# Mutating a minibinder against a bacterial PTS EIIB domain

The target is a bacterial PTS EIIB type-4 domain-containing protein.

Target sequence: MVLVRIDDRLLHGQIVEAWVPYCKATCIIVANDEAKKNRVQRLAIESCASRTLTVKVDAVEESVQDAGSEALERERIIVLFSTLKDLIHAYDRGFRFSCINIGNIHHNGFGKQLAKSVYIDKEDEDIIKNLVSLGIDLDIRAVPWDKPVKVMG

Starting minibinder: MSKKKKFALRALKEMNKFLVKEKFYGEKLAKKYEKKAEELTADEINELMAYILDKKAKDNPELRERAQKLLKKFYEEFGN

This is the structural model for those sequences.
């Protein structure tokens, strides 16, 4: 895996145009139960694929197995979750990472603002504290060329 | 093809013209949406348009509102 990102927009043009080339990614796994079940959402997400970029839509639990699979062993994988809650669900199922990128969490503008596009509620704050206690680095920025916001705590 | 589906496809094409002109996404992605929409029902095409505006324009509320107004005007003029 080359990037684990939280983005409540899931897969969109800024990921394809900025993060994919920055990470030299060859595969994106969108880990989202709702998107997996919904034919229209899957179609919208999978349409972002290209000759050099595979796009998969997985249920959260499926993404844990896919990301660790031999089929994707040689791939440079970006994994996208829409929420920190889904990331923790994947972690509880054996998903492991040393750093997460938090790019978009909006909550309709409610909660504590950590960055222009990042608002966290109490549940998010508790998850962030747990991730920091586990030694996981937080990278809060929307695009690779922004300076990350540091969350010390 | 039903009258509702033909109308939904026209609405999608109008929304795509607007979003491509505003450089929200490229013509290649717009054409993929239009081609895949041929396999969808009218209701699914409307859901696709709503999904695009909700997920892809979330950080640009002015663009989202302009796209919604364009679609509302389109439905008012042609949506019998």
């Amino acid at each position: 895996m080359v990037l684990v990102r939280i983005d409540d927009r899931l897969l969109h043009g800024q990921i394809v145009e900025a993060w994919v080339p920055y990470c030299k990614a060859t595969c994106i796994i969108v880990a989202n139960d709702e998107a997996k079940k919904n034919r229209v959402q899957r179609l919208a997400i999978e349409s972002c694929a290209s000759r050099t970029l595979t796009v998969k839509v997985d249920a959260v639990e499926e993404s844990v197995q896919d990301a660790g699979s031999e089929a994707l062993e040689r791939e440079r994988i970006i994994v996208l979750f829409s929420t920190l809650k889904d990331l923790i669900h994947a972690y509880d199922r054996g998903f492991r990472f040393s750093c997460i990128n938090i790019g978009n969490i909006h909550h309709n503008g409610f909660g504590k603002q950590l960055a222009k596009s990042v608002y966290i509620d109490k549940e998010d704050e508790d998850i962030i504290k747990n991730l920091v206690s586990l030694g996981i680095d937080l990278d809060i920025r929307a695009v690779p060329w922004d300076k990350p916001v540091k969350v010390m705590g | 093809m039903s009258k509702k589906k033909k109308f939904a496809l026209r609405a999608l094409k109008e929304m795509n013209k607007f979003l491509v002109k505003e450089k929200f996404y490229g013509e290649k992605l717009a054409k993929k949406y239009e081609k895949k929409a041929e396999e969808l029902t009218a209701d699914e095409i409307n859901e696709l348009m709503a999904y695009i505006l909700d997920k892809k324009a979330k950080d640009n509320p002015e663009l989202r509102e302009r796209a919604q107004k364009l679609l509302k005007k389109f439905y008012e003029e042609f949506g019998n």

All structures and outcomes here express a prediction model's judgment of the interface, and none is a laboratory measurement.

## 1. K56N + K58R

The variant carrying K56N + K58R is predicted to bind more tightly than the starting design and becomes the parent. K56, in binder helix 3, makes a backbone hydrogen bond to target R9, whereas N56 bonds to the backbone of target G13. Loop residue 58 keeps its salt bridge to target D8 and its packing against R9, and binder L29 gains contact with target C48. Either mutation could be responsible.

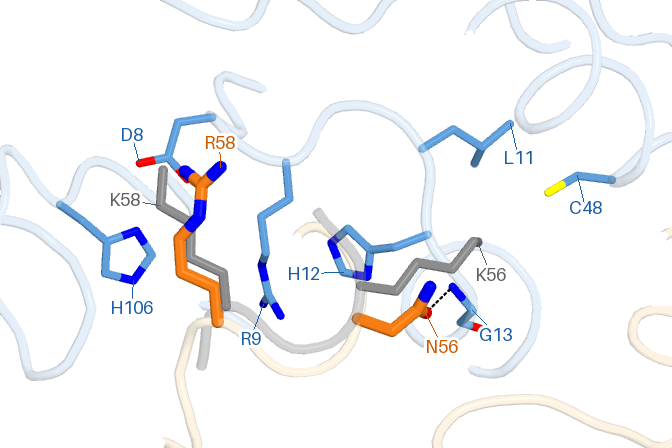
K56N and K58R near target D8, R9 and G13, with old side chains gray, new ones orange and target residues blue. In every panel, a dashed line is a polar contact in that particular model; the text counts only contacts that most of the models share.

## 2. F24N + L29A + E39D

Together, F24N + L29A + E39D produce a large predicted loss and are dropped. The model cannot place this binder reliably. In the parent, loop residue F24 grazes target G13 and Q14, while in helix 2, L29 rests on target S47 and C48 and the E39 backbone bonds to target R39. Alanine probably cannot fill leucine's space, though the three effects are inseparable.

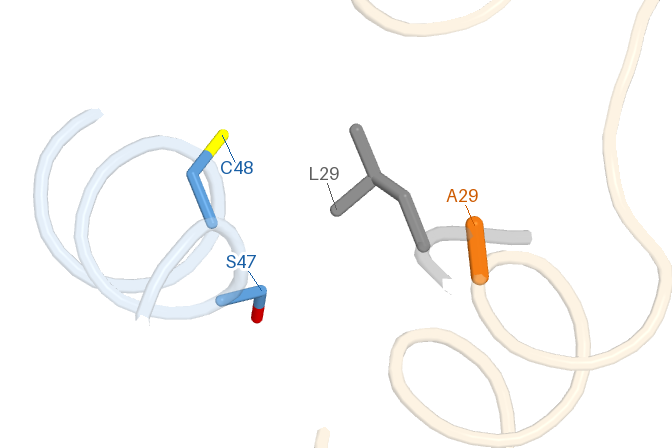
L29A beside target S47 and C48.

## 3. L29N + E47M

L29N + E47M underperforms badly in silico, leaving the parent unchanged. No dependable pose emerges. Asparagine brings a polar amide to where leucine meets target S47 and C48. In helix 3, methionine could plausibly cover target V40 as E47 does, but it lacks the carboxylate that hydrogen-bonds to target N38.

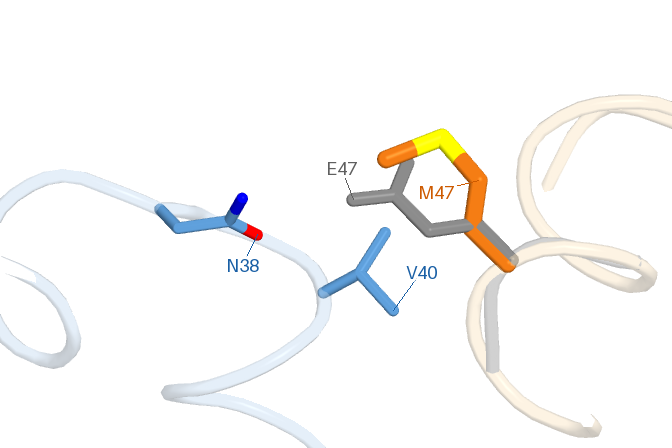
E47M near target N38 and V40, overlaid on the parent's pose.

## 4. E44W + Y51R

With E44W + Y51R, the binder is predicted to bind far more weakly, and the pair is discarded. Its position on the target becomes uncertain. Both sites lie in helix 3, where E44 forms a salt bridge with target R39 and touches V40, and Y51 lies against target Q41 and A44. Tryptophan cannot pair with a charge as glutamate does, and flexible arginine is probably a poor substitute for a flat ring.

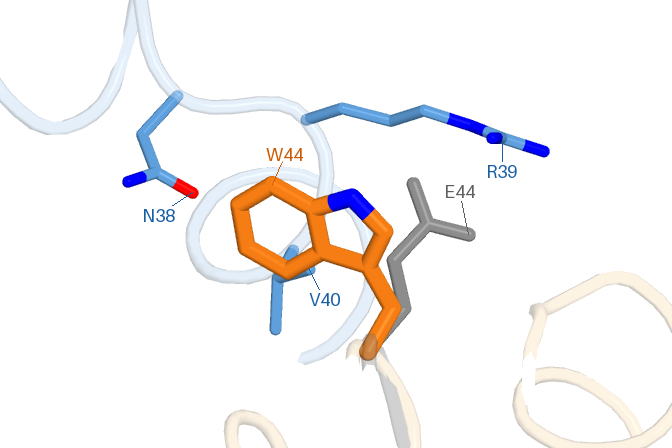
E44W near target N38, R39 and V40, overlaid on the parent's pose.

## 5. F24Y + N56V

F24Y + N56V leaves predicted binding about the same, so the parent stays. Neither new residue keeps a steady hold on the target. Elsewhere, binder L48 loses target L43, R58 gains a backbone hydrogen bond to target H106, and D59 trades its bond with H106 for packing on target R9. The bond from N56 to target G13 thus appears dispensable, or at least replaceable.

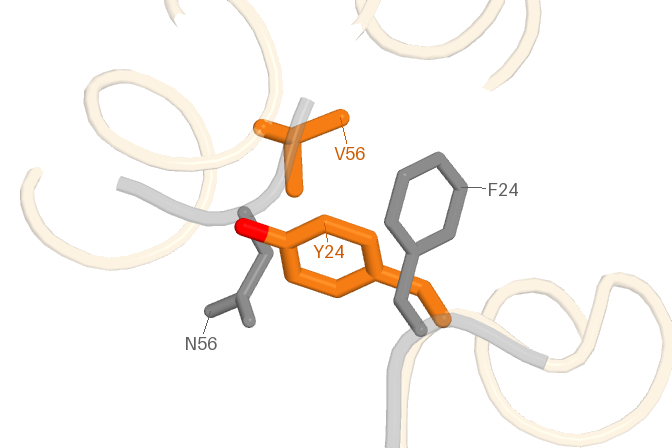
N56V and F24Y, with the parent overlaid on the new pose and no target residue near enough to draw.

## 6. L40I + Y51A

The combination L40I + Y51A brings a large predicted loss and is not kept. The model finds no convincing placement. L40, in the loop between helices 2 and 3, normally lies against target L43; isoleucine is similarly nonpolar but branches closer to the backbone. Y51A is the more drastic change, removing the ring that covers target Q41 and A44, although either may contribute.

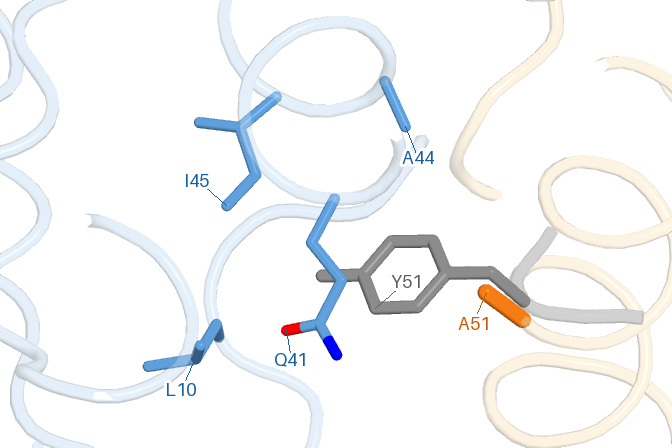
Y51A near target Q41, A44 and I45, overlaid on the parent's pose.

## 7. K36N

K36N outperforms the parent in silico and replaces it. Lysine at this helix 2 position packs against target L43. Asparagine preserves that contact and adds a hydrogen bond to target S47. Because the mutation stands alone, it earns the credit. The likely reason is that a short amide, able to donate or accept hydrogen bonds, suits the nearby serine.

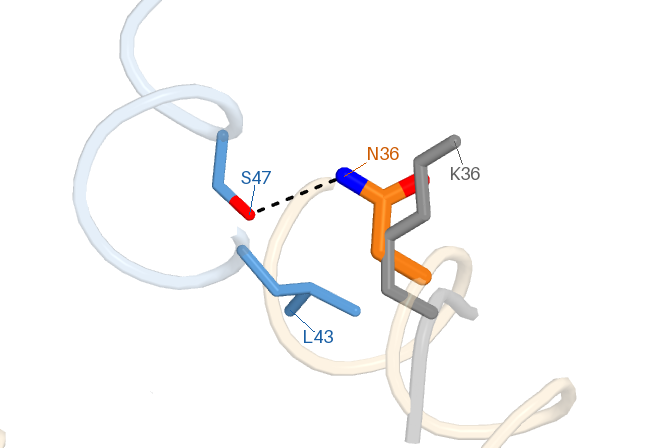
K36N beside target L43 and S47.

## 8. L48R + N56R

Introducing L48R + N56R gives a binder predicted to bind much more weakly, and the parent is retained. No trustworthy pose remains. L48, in helix 3, sits on a nonpolar patch formed by target V40, L43 and A44, where burying a charge should be costly. R56 also removes the amide that bonds to target G13, but the earlier tolerance of valine there makes L48R the stronger suspect.

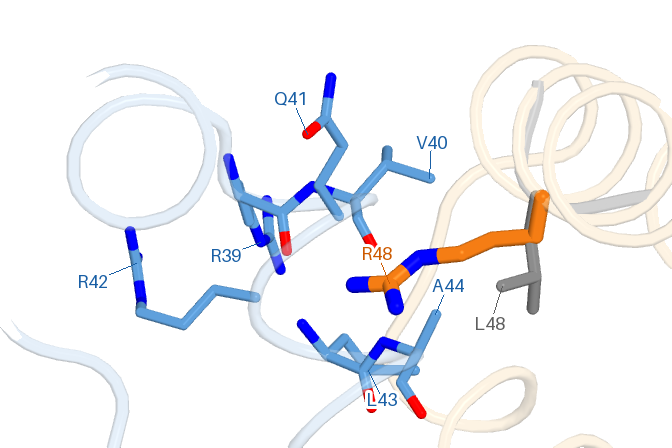
L48R near target V40, L43 and A44, overlaid on the parent's pose.

## 9. K32S + E38K

K32S + E38K yields a predicted gain, and both helix 2 mutations are carried forward. K32 packs on target S47 and hydrogen-bonds to the backbone of target A49. S32 keeps the packing and bonds to the backbone of S47 instead. Residue 38 has no lasting target contact in either form. A compact hydroxyl may fit this surface better, but an indirect effect of the charge reversal cannot be excluded.

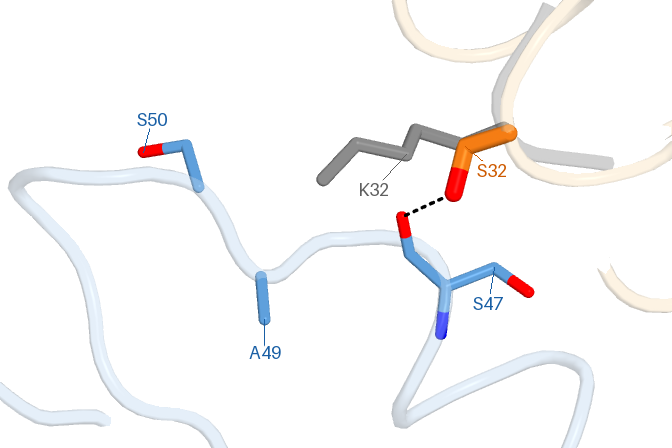
K32S beside target S47, A49 and S50.

## 10. L40F + E47K

L40F + E47K underperforms by a wide margin in silico and is set aside. F40 extends beyond target L43 to reach R39 and V40, yet binder N36 and L48 both lose contact with L43. K47 still touches target V40 but gives up the hydrogen bond to target N38. The larger ring may crowd its neighbors off the target, and the added positive charge may be unwelcome near target R39.

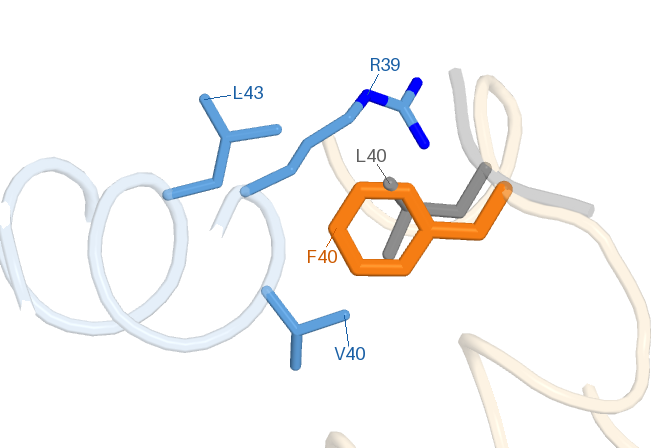
L40F against target R39, V40 and L43.

## 11. E39D + D59K

The E39D + D59K variant is predicted to bind more weakly and is not adopted. D39 retains the backbone hydrogen bond to target R39. Loop residue D59 forms a salt bridge with target R9 and both hydrogen-bonds to and packs against target H106. K59 forfeits these contacts and puts a positive charge close to R9, making repulsion the likeliest explanation.

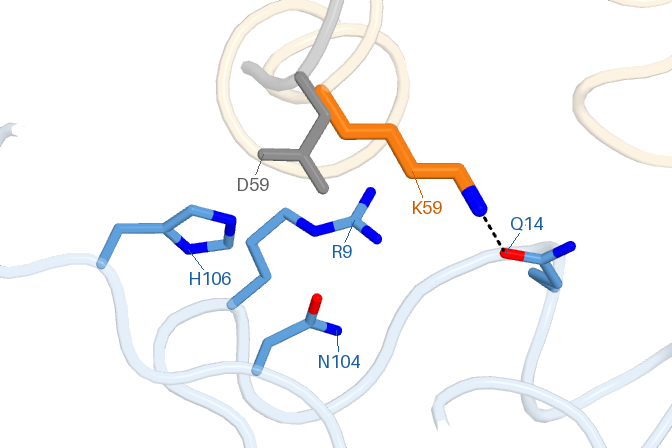
D59K near target R9, N104 and H106.

## 12. L29W + L40W

A large predicted loss follows L29W + L40W, so neither is kept. W29 leaves target S47 and spreads across H12, G13, V16 and C48. W40 still meets target L43, but binder N36 loses L43, L48 loses target V40, and the E39 backbone releases target R39. The bulky rings seem to make their own contacts at the expense of the surrounding fit.

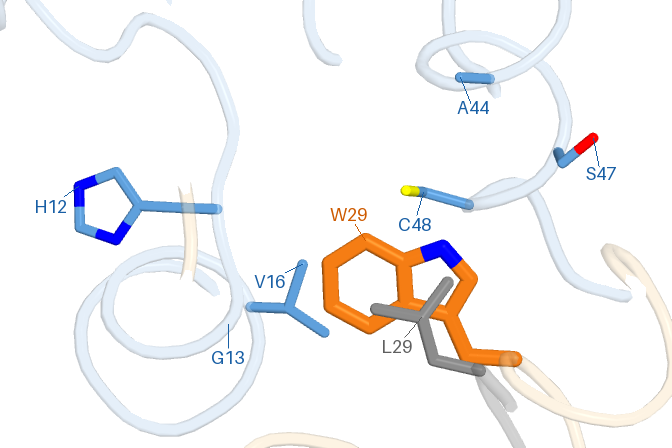
L29W among target H12, G13, V16, S47 and C48.

## 13. S32L + E44D

S32L + E44D is predicted to bind far more weakly than the parent, which stands. The model cannot settle on a pose. Leucine lacks the hydroxyl with which S32 can bond to the target S47 backbone. Aspartate keeps the charge of E44 but is one carbon shorter, and may not reach target R39 and V40 as well.

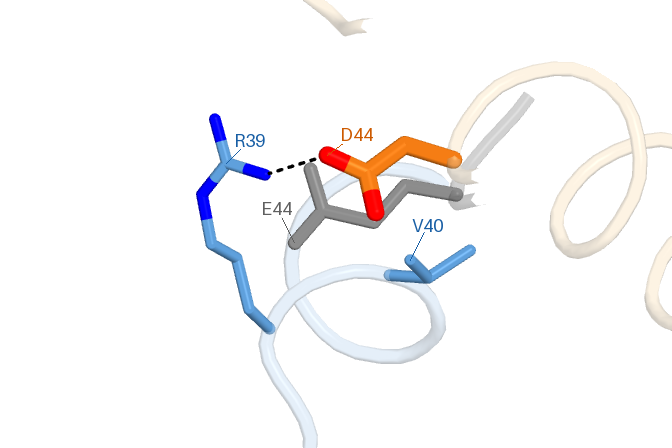
E44D near target R39 and V40.

## 14. L29R + E39D

Pairing L29R + E39D causes a large predicted loss, and the parent remains. R29 touches target C48 but no longer S47, while D39 again preserves its backbone bond to target R39. That points toward L29R, and it fits a pattern: whether the replacement is smaller, polar, bulkier or charged, each variant lacking L29 has fared much worse in silico.

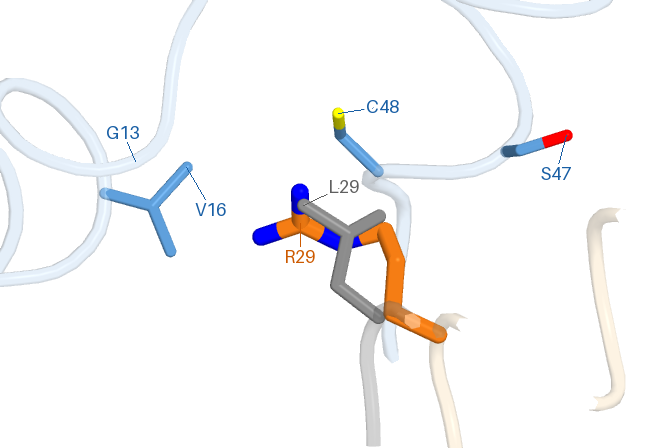
L29R near target G13, V16, S47 and C48.

## 15. E14A + R58K

E14A + R58K performs about level with the parent in silico and is not carried forward. Position 14, in helix 1, has no consistent target contact before or after. K58 still packs on target R9 but lacks the salt bridge and backbone-directed hydrogen bond that R58 makes with target D8. Those links apparently add little, perhaps because water competes for them.

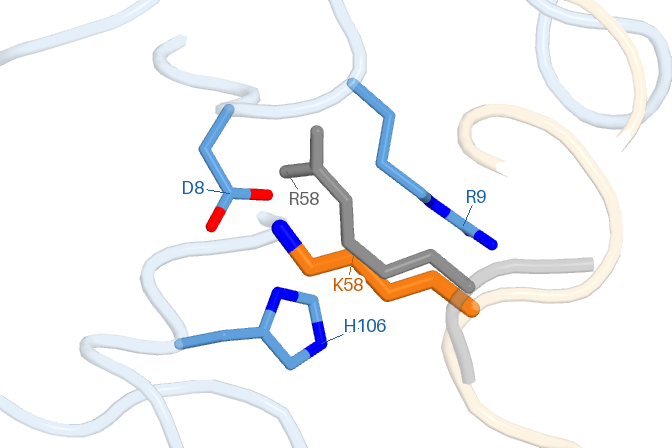
R58K near target D8, R9 and H106.

## 16. G26S

G26S makes no appreciable difference to predicted binding, and the parent keeps its glycine. Both residues only brush target E17 from this binder loop. The site seems to have room for a small side chain without offering it a useful partner.

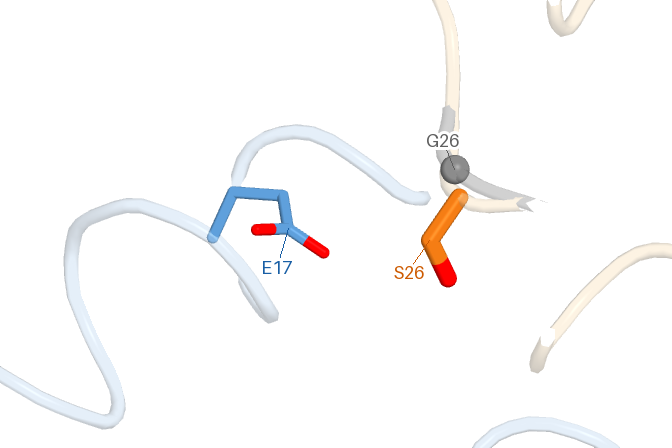
G26S near target E17.

## 17. L40E

L40E alone produces a large predicted loss and is rejected. The binder no longer has a well-defined position. Glutamate replaces the hydrocarbon that rests on target L43 with a carboxylate, which is costly to remove from water. Together with the isoleucine, phenylalanine and tryptophan variants, this suggests that the site needs both leucine's nonpolar character and its shape, although only glutamate is tested singly.

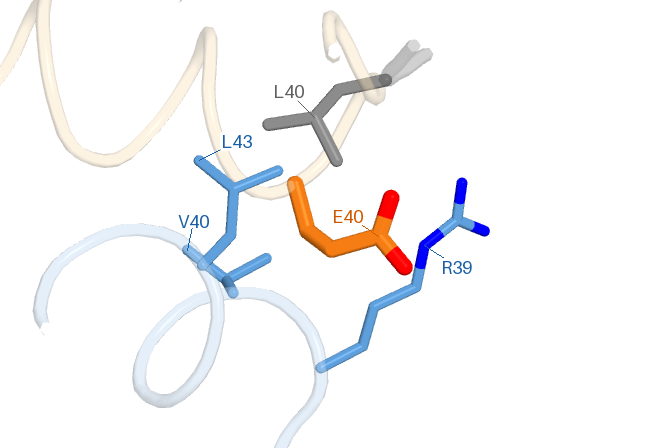
L40E near target R39, V40 and L43, overlaid on the parent's pose.

## 18. Y33E + E44H + Y51S

The triple mutant Y33E + E44H + Y51S underperforms severely in silico and is discarded. Its placement is unreliable. In the parent, Y33 of helix 2 covers target A44 and S47, and Y51 covers target Q41 and A44. The variant removes both rings, along with the negative charge facing target R39. Any of these changes could account for the result.

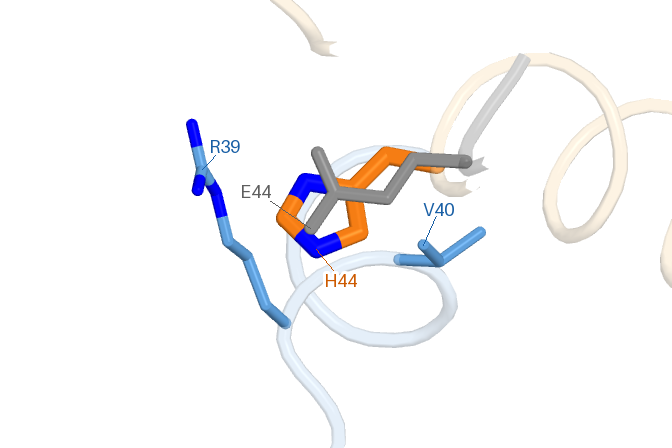
E44H near target R39 and V40, overlaid on the parent's pose.

## 19. R58K + N60E + R64K

R58K + N60E + R64K is predicted to bind more tightly and becomes the parent. K58 again keeps target R9 and lets go of D8, while binder N56 gains a backbone hydrogen bond to R9. Neither loop position 60 nor position 64 in helix 4 holds the target steadily, before or after. Since R58K also appears in a neutral variant, the other two mutations may help indirectly, but the contacts do not clearly explain the gain.

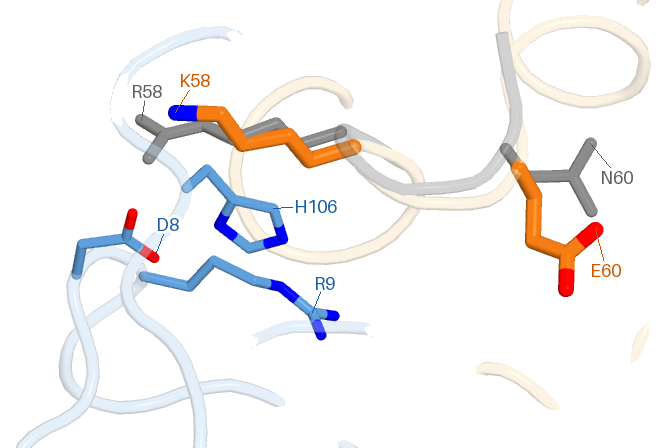
R58K and N60E, with target D8, R9 and H106.

## What the predictions favor

Variant 19 is the best design overall. It has a confidently modelled interface and is predicted to bind far more tightly than the start. It carries K32S + K36N + E38K + K56N + N60E + R64K, with position 58 back at lysine.

Final sequence: MSKKKKFALRALKEMNKFLVKEKFYGEKLAKSYEKNAKELTADEINELMAYILDKNAKDEPELKERAQKLLKKFYEEFGN

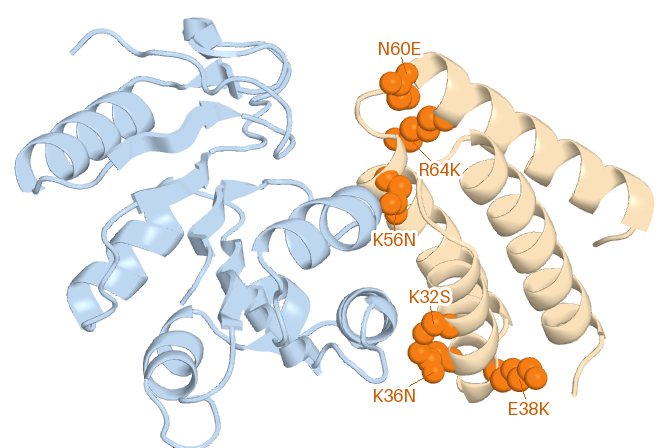
The final complex, with the target pale blue, the binder pale orange and side chains that differ from the start as orange spheres.

The predictions favor close nonpolar packing along the target helix from R39 to C48. Binder L40 meets target L43, L48 covers V40, L43 and A44, and L29 rests on S47 and C48. Leucine appears to suit all three sites. Binder Y33 and Y51 both lay aromatic rings against target A44. Among these positions, only 40 is tested in isolation, so the other preferences are inferred from combined mutations.

Beside this core, short polar side chains are favored around target S47: asparagine at binder position 36 and, less certainly, serine at 32. The target's arginines call for acidic partners, with binder E44 facing R39 and D59 facing R9 while also bonding to H106. Binder positions 26, 56 and 58 appear more forgiving.

The changes to avoid are placing charge on the nonpolar patch, shrinking or enlarging the leucines, stripping the tyrosine rings, shortening or neutralizing E44, and putting a positive charge at 59. Larger side chains can touch more of this target and still give a predicted loss, so a new contact has to be weighed against those it displaces.